Antibody Fv variants against ribosomal protein bS20

The target is small ribosomal subunit protein bS20 from Planctomycetota bacterium.

Target sequence: MPHTESAKKRLRQNEKRRLRNKARTTELKSVRKQVQRALHDGQPDQAAESARLLTKKVDQAAAKGTVHKNKAARWKSRIAKAVNKAKATAAAPKA

Starting Fv, numbered sequentially along each chain: VH: QVQLVQSGAEVKKPGASVKVSCKAFGYTDTRYFMHWVRQAPGQGLEWVGWINMLSGATNYAQKFQGRVTMTRDTSISTAYMELSRLRSDDTAVYYCARIGHGITGFAIWGQGTMVTVSS VL: DIQMTQSPSSVSASVGDRVTIACRASESIGNYLNWYQQRPGKAPQLLIYAASTLYSGVPSRFSGSGSGTDFTLTINSLQPEDFATYYCQQYLRSPYTFGGGTKLEIK

Structure prediction before any mutation:
Amino acid sequence: MPHTESAKKRLRQNEKRRLRNKARTTELKSVRKQVQRALHDGQPDQAAESARLLTKKVDQAAAKGTVHKNKAARWKSRIAKAVNKAKATAAAPKA
Amino acid sequence: QVQLVQSGAEVKKPGASVKVSCKAFGYTDTRYFMHWVRQAPGQGLEWVGWINMLSGATNYAQKFQGRVTMTRDTSISTAYMELSRLRSDDTAVYYCARIGHGITGFAIWGQGTMVTVSS
Amino acid sequence: DIQMTQSPSSVSASVGDRVTIACRASESIGNYLNWYQQRPGKAPQLLIYAASTLYSGVPSRFSGSGSGTDFTLTINSLQPEDFATYYCQQYLRSPYTFGGGTKLEIK
């Protein structure tokens, strides 16, 4: 039978970990939305800056186990592709 | 509809610092960048820098690097610009500005804050 | 840094005139150019973004053209409220530099 004080300590630690992971996930979603908004608003320089931030945060989350590495790689790839497309469009002369 | 309201006019001596605030009303989303632009009397517009309201990351024009600090407090939807080691040629109106939704230009401007640097 | 050069620095014109203001970038900026109008004592107001797209509520007598390095703002049939200072701005990459301005004065 586990000791009551030891079980209570584990519950507090698990709750702390869960809240940290939730906060990281919420932050990732917010940064992703900033990238999406900058792309929607035709701001490739700001989109690129937000994408660099997202890449950093996704890599940190993957290292901490909050996000699986394959999901992190897919997010980074999709965002980089979208930003590069927007930058290529921005650099092209228009008639 | 977003509105930007800036802090009041300031008179400072050379060597001092000034901190200008820019509060957003009507929409409190932090997924945008706040820009700062200044205009000396009788002169043109000069871009100072931006702050990512979400992360606090900044980008300053080289001219201001080392003297300007941009911060924000997301709980009150407010951006700040602090300029240190003031000189007489820092006398200007300082504006905060941001893009509109789906717009690539500064559609939303604060009313401006006059900063006068004189001995 | 991308330098923006406006010309002329000032122009005198009469109500009803057609006025053209030029803006040149030191390197290609695609269509990443905005135009602003500023009345004395007021904050700038956006007129045109993406070189040629009129901002909401801007009268159709304003138009923008150009791409790459050479851009033009045109005001057809000037109105009394159009006497102001006009600025171009590139937003391809920071610093988001402005042109020196063109003051439009009544003749």

All structures and effects on binding are computed rather than measured, so they may be mistaken.

1. Q: Heavy Phe33 rests against target Gln34, Gln46 and Glu49. What does heavy F33T do? A: It ranks lower than the start, and no reliable binding pose emerges. Threonine is probably too small to span the three residues as the ring does.

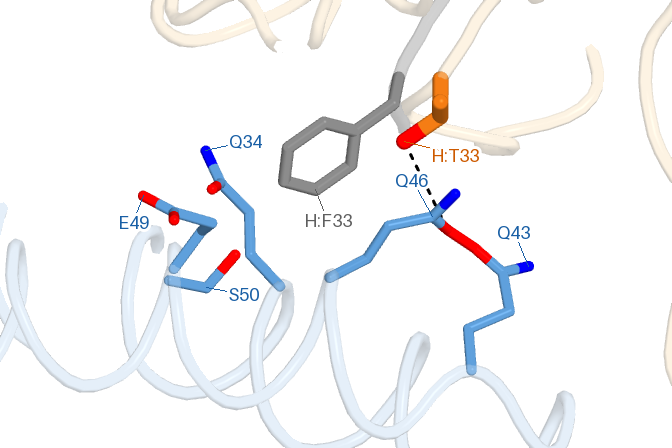
Heavy F33T, with the old side chain gray, the new one orange, and target residues including Gln34, Gln46 and Glu49 blue. These views use one predicted model apiece and draw its polar contacts as dashes; some don't hold up in repeat predictions, and the text doesn't count them.

2. Q: Heavy Leu54 lies on target Ser30, Val31 and Gln34. How does heavy L54D fare? A: It is predicted to destabilize the complex. The pose is uncertain, but burying a charge against valine would plausibly be costly.

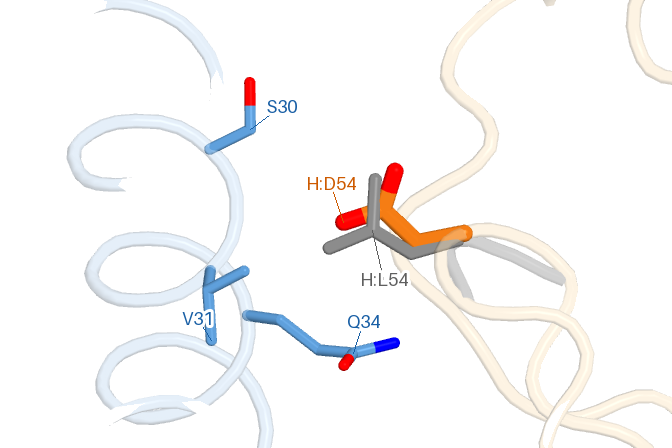
Heavy L54D, overlaid on the earlier design's pose, with target Ser30, Val31 and Gln34.

3. Q: In CDR-H3, heavy Thr104 touches target Gly42 and makes a backbone hydrogen bond to Gln43. What follows from heavy T104P? A: It ranks far higher and becomes the working design. Both contacts persist, and light Tyr96 gains a hydrogen bond to target Gln43. The loop may sit better without threonine's branched side chain.

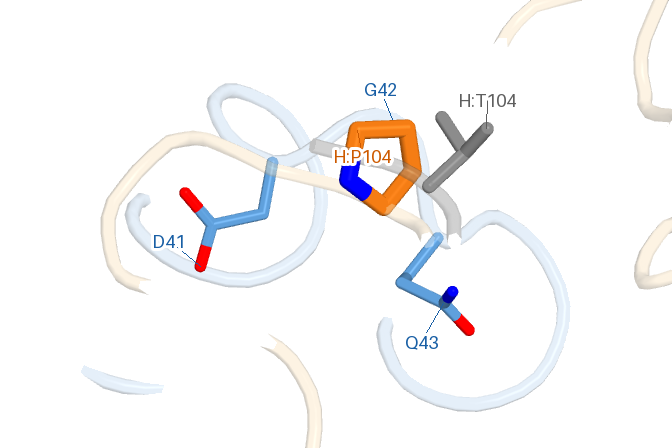
Heavy T104P beside target Asp41, Gly42 and Gln43.

4. Q: Heavy His101 only grazes target Asp41. What about heavy H101D? A: The ranking holds about level, so histidine stays. The aspartate forms a salt bridge with target Arg37 but sits near the like-charged Asp41, while heavy Asp29 loses its own bridge to Arg37. These effects may cancel.

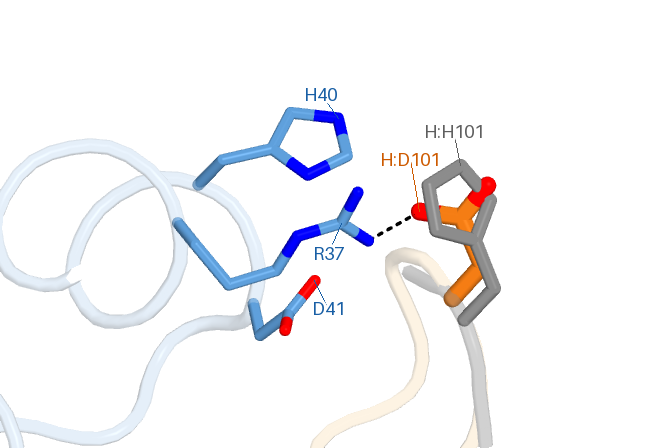
Heavy H101D with target Arg37, His40 and Asp41.

5. Q: Heavy Ala57, in CDR-H2, brushes target Glu49. Does heavy A57G matter? A: It is expected to enhance affinity and is carried forward. Glycine makes no lasting target contact, so contacts do not explain the gain.

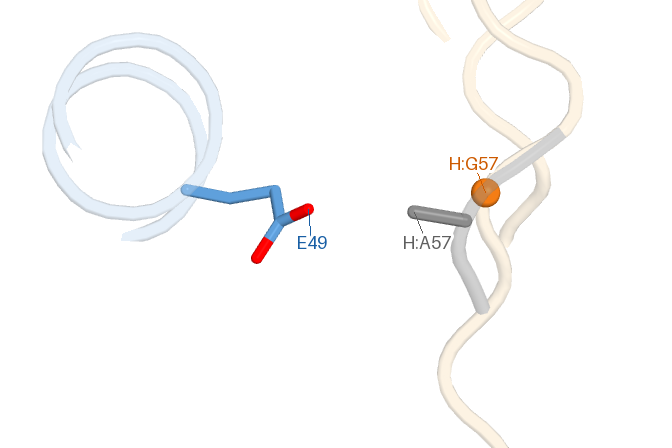
Heavy A57G near target Glu49.

6. Q: Heavy Tyr32 leans on target Arg37 and hydrogen-bonds to it. Where does heavy Y32I rank? A: About level with the working design, which keeps tyrosine. Isoleucine only skims target Gln34 and Arg37, but heavy His101 now lies against Arg37, perhaps compensating.

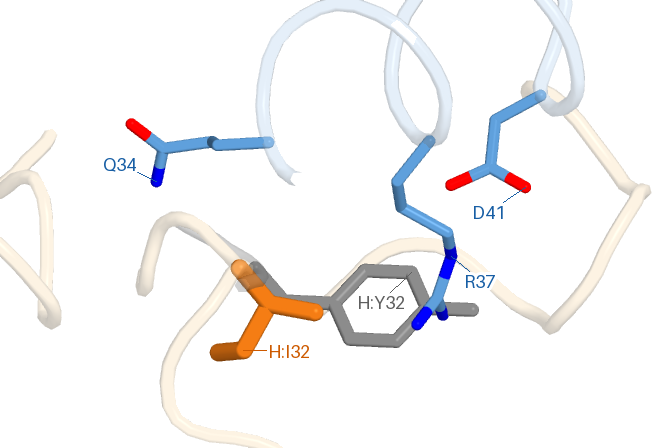
Heavy Y32I with target Gln34, Arg37 and Asp41.

7. Q: Heavy Thr30 grazes target Gln34, and heavy His101 grazes target Arg37, His40 and Asp41. Light Tyr96 hydrogen-bonds to target Gln43 and touches Asp45. What comes of heavy T30N + heavy H101M + light Y96R? A: The set is predicted to stabilize the complex, and all three changes enter the working design. Light Arg96 keeps the hydrogen bond and adds a salt bridge to target Asp45. Heavy Asn30 remains marginal, and heavy Met101 has no steady partner. The charge pair is a likely contributor, though it is not tested alone.

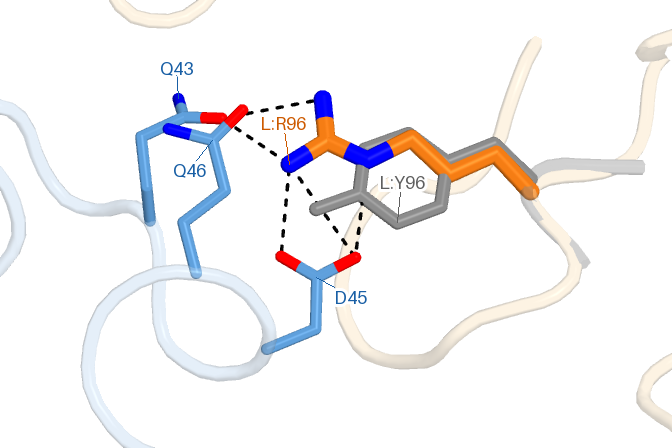
Light Y96R with target Gln43, Asp45 and Gln46.

8. Q: Light Thr53 has no lasting contact, light Tyr91 skims target Gly42 through Asp45, and light Arg96 holds target Gln43 and Asp45. How does light T53S + Y91N + R96Y compare? A: It ranks lower. The restored tyrosine hydrogen-bonds to target Asp45, but the salt bridge is gone, as are two hydrogen bonds to Gln43. This fits a preference for arginine, although the other changes may share the blame.

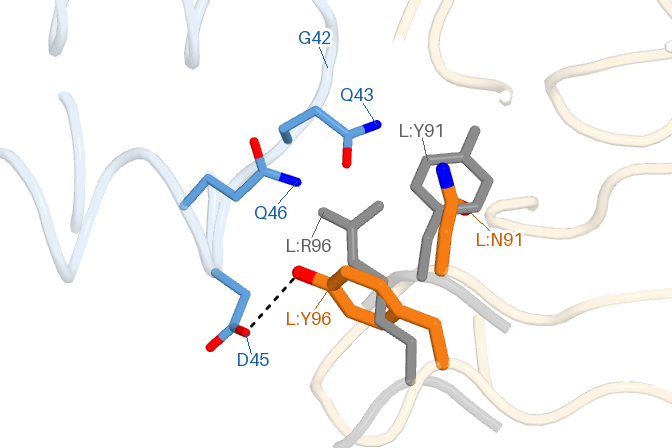
Light R96Y + Y91N with target Gly42, Gln43, Asp45 and Gln46.

9. Q: Heavy Arg31 touches target Ser30 and Lys33, makes a backbone hydrogen bond to Gln34, and sits near the positive charges of Lys33 and Arg37. What does heavy R31Y bring? A: Predicted affinity is essentially unchanged, and arginine stays. Tyrosine keeps the contacts, rests on target Arg37 and carries no charge, which suggests the repulsion costs little.

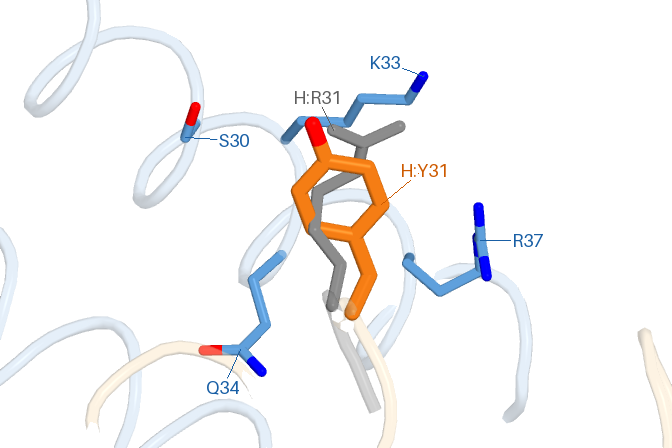
Heavy R31Y beside target Ser30, Lys33, Gln34 and Arg37.

10. Q: Heavy Ile99 sits against target Asp41 and Gln43. What happens with heavy I99V? A: The rank hardly moves, and isoleucine is retained. Valine reaches both residues, so the extra carbon appears dispensable.

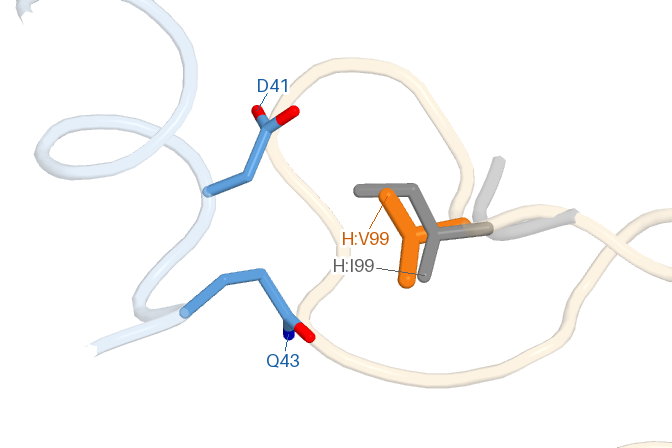
Heavy I99V with target Asp41 and Gln43.

11. Q: Heavy Tyr32 now only brushes target Gln34, heavy Pro104 has its backbone bond to target Gln43, and light Ser94 hydrogen-bonds to target Asp45. What of heavy Y32F + heavy P104L + light S94R? A: Together they are expected to reduce affinity. Light Arg94 gains a salt bridge to target Glu49, while heavy Leu104 meets target Asp41 and heavy Ile99 loses that contact. Leucine may crowd its neighbor, but no single cause is isolated.

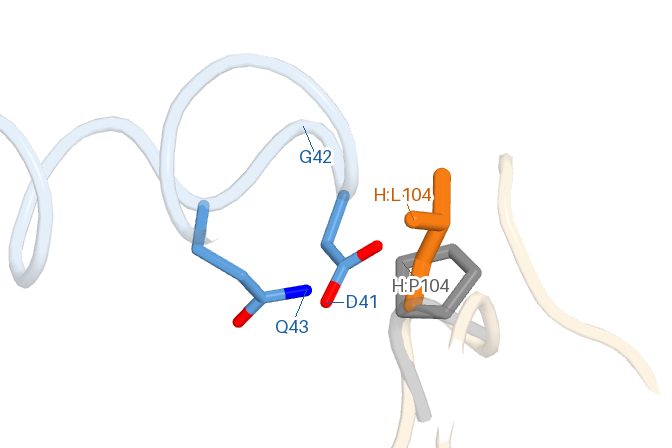
Heavy P104L with target Asp41, Gly42 and Gln43.

12. Q: Heavy Pro104 bonds to target Gln43 through the backbone. How does heavy P104G perform? A: It ranks about the same, and proline stays. The bond survives. Since flexible glycine matches rigid proline, the gain in trial 3 may owe more to removing threonine than to stiffening the loop.

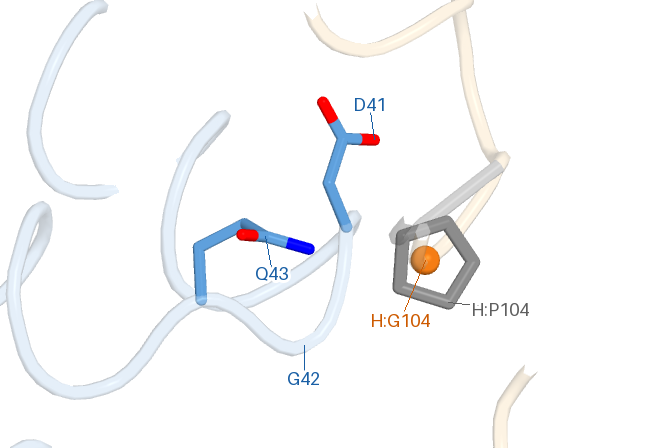
Heavy P104G beside target Asp41, Gly42 and Gln43.

13. Q: Heavy Gly100 just reaches target Asp41. What is the effect of heavy G100A? A: Predicted stability is much the same, and glycine remains. Alanine finds no steady partner, so its methyl group seems to be merely tolerated.

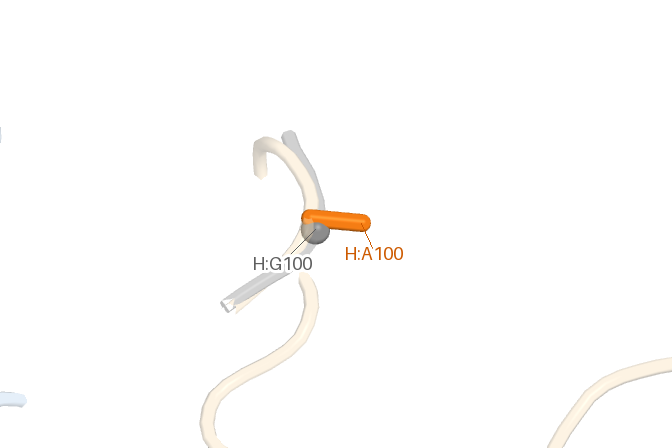
Heavy G100A, with no target residue near enough to draw.

14. Q: Heavy Arg31 meets target Ser30, Lys33 and Gln34, heavy Gly102 makes a backbone bond to target Asp41, and light Tyr32 covers target Gly42, Pro44 and Ala90. Where does heavy R31A + heavy G102Y + light Y32N land? A: It ranks lower. Both new heavy residues still touch the target, but light Asn32 trades broad packing for a hydrogen bond to the backbone of target Ala90. Losing the ring over this largely nonpolar patch is one plausible cause.

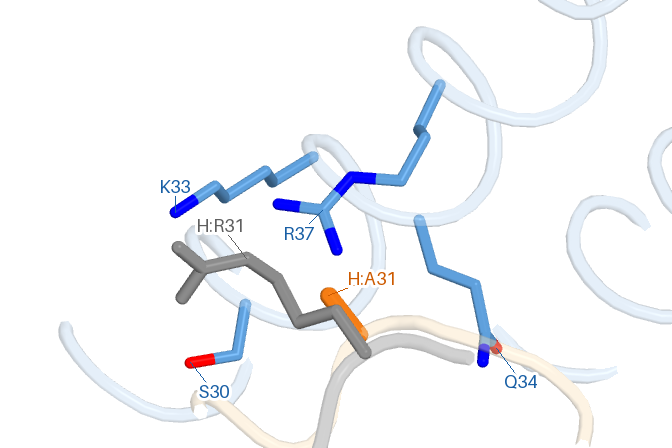
Heavy R31A with target Ser30, Lys33, Gln34 and Arg37.

15. Q: Heavy Leu54 covers target Ser30, Val31 and Gln34, heavy Gly100 grazes target Asp41, and heavy Pro104 bonds to target Gln43. What results from heavy L54Y + G100N + P104N? A: The combination is predicted to destabilize the complex greatly. Of leucine's partners, tyrosine keeps only Ser30. Heavy Asn100 makes no lasting contact, and heavy Asn104 preserves the backbone bond. The ring may fit poorly, and the asparagines could also disturb CDR-H3.

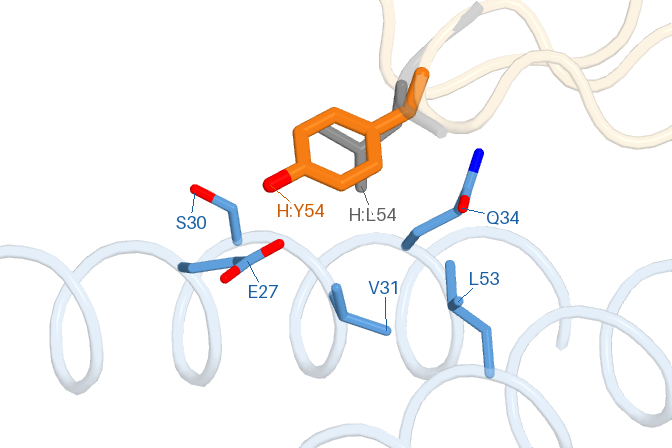
Heavy L54Y among target Glu27, Ser30, Val31, Gln34 and Leu53.

16. Q: Heavy Tyr32 skims target Gln34, heavy Leu54 lies on target Ser30, Val31 and Gln34, and heavy Pro104 holds target Gln43. How about heavy Y32F + L54Y + P104S? A: This set is expected to reduce affinity. Phenylalanine and serine preserve the old contacts, but heavy Tyr54 misses target Gln34, and heavy Arg31 loses its backbone bond there. Suspicion again falls on the bulky tyrosine, though it is never tried alone.

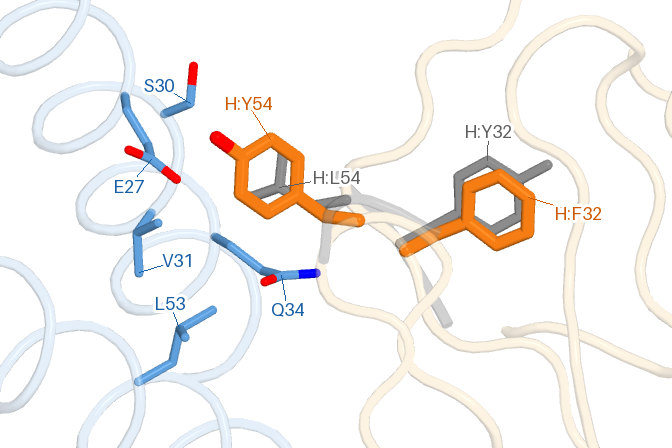
Heavy L54Y + Y32F with target residues including Ser30, Val31 and Gln34.

17. Q: Heavy Gly102 makes a backbone hydrogen bond to target Asp41. What does heavy G102S do? A: It ranks about level and is not adopted. Serine only brushes target His40 and Asp41, so the lost bond appears to matter little.

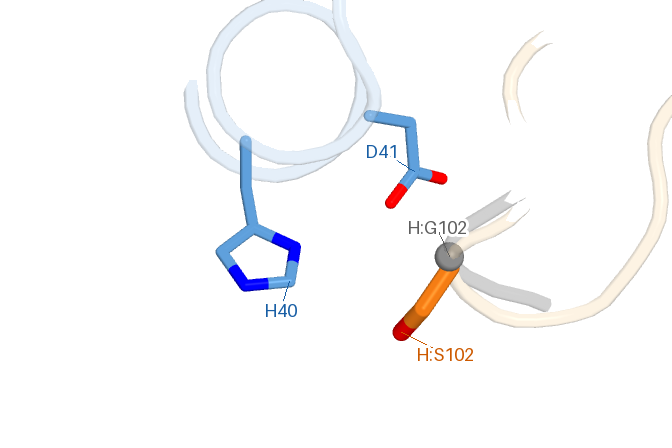
Heavy G102S near target His40 and Asp41.

The best design overall is the working design from trial 7, which ranks far higher than the start and has a confidently predicted interface. It carries heavy T30N + A57G + H101M + T104P and light Y96R.

Final sequence: VH: QVQLVQSGAEVKKPGASVKVSCKAFGYTDNRYFMHWVRQAPGQGLEWVGWINMLSGGTNYAQKFQGRVTMTRDTSISTAYMELSRLRSDDTAVYYCARIGMGIPGFAIWGQGTMVTVSS VL: DIQMTQSPSSVSASVGDRVTIACRASESIGNYLNWYQQRPGKAPQLLIYAASTLYSGVPSRFSGSGSGTDFTLTINSLQPEDFATYYCQQYLRSPRTFGGGTKLEIK

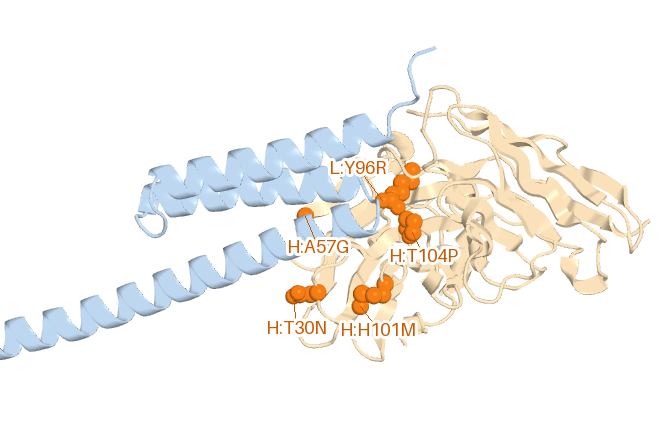
The final complex, with the target pale blue, the binder pale orange, and side chains that differ from the start as orange spheres.

What does this target want from a binder? Along its helices, the predictions favor an aromatic ring at heavy 33, spanning target Gln34, Gln46 and Glu49, and a nonpolar leucine at heavy 54, against target Val31. Heavy His35, Trp50 and Asn52 add contacts here but are never varied.

Around the target's Gly42 and Gln43 loop, they favor proline or glycine at heavy 104. Evidence from combined changes also points to a positive side chain at light 96, facing target Asp45, and a ring at light 32, over target Pro44 and Ala90. Glycine is preferred to alanine at heavy 57, while heavy 31, 32 and 99 through 102 tolerate the single changes tried.

The predictions argue against threonine at heavy 33 or 104, aspartate at heavy 54 and, less certainly, tyrosine there. They also show that a new salt bridge need not raise the rank when existing contacts are lost alongside it.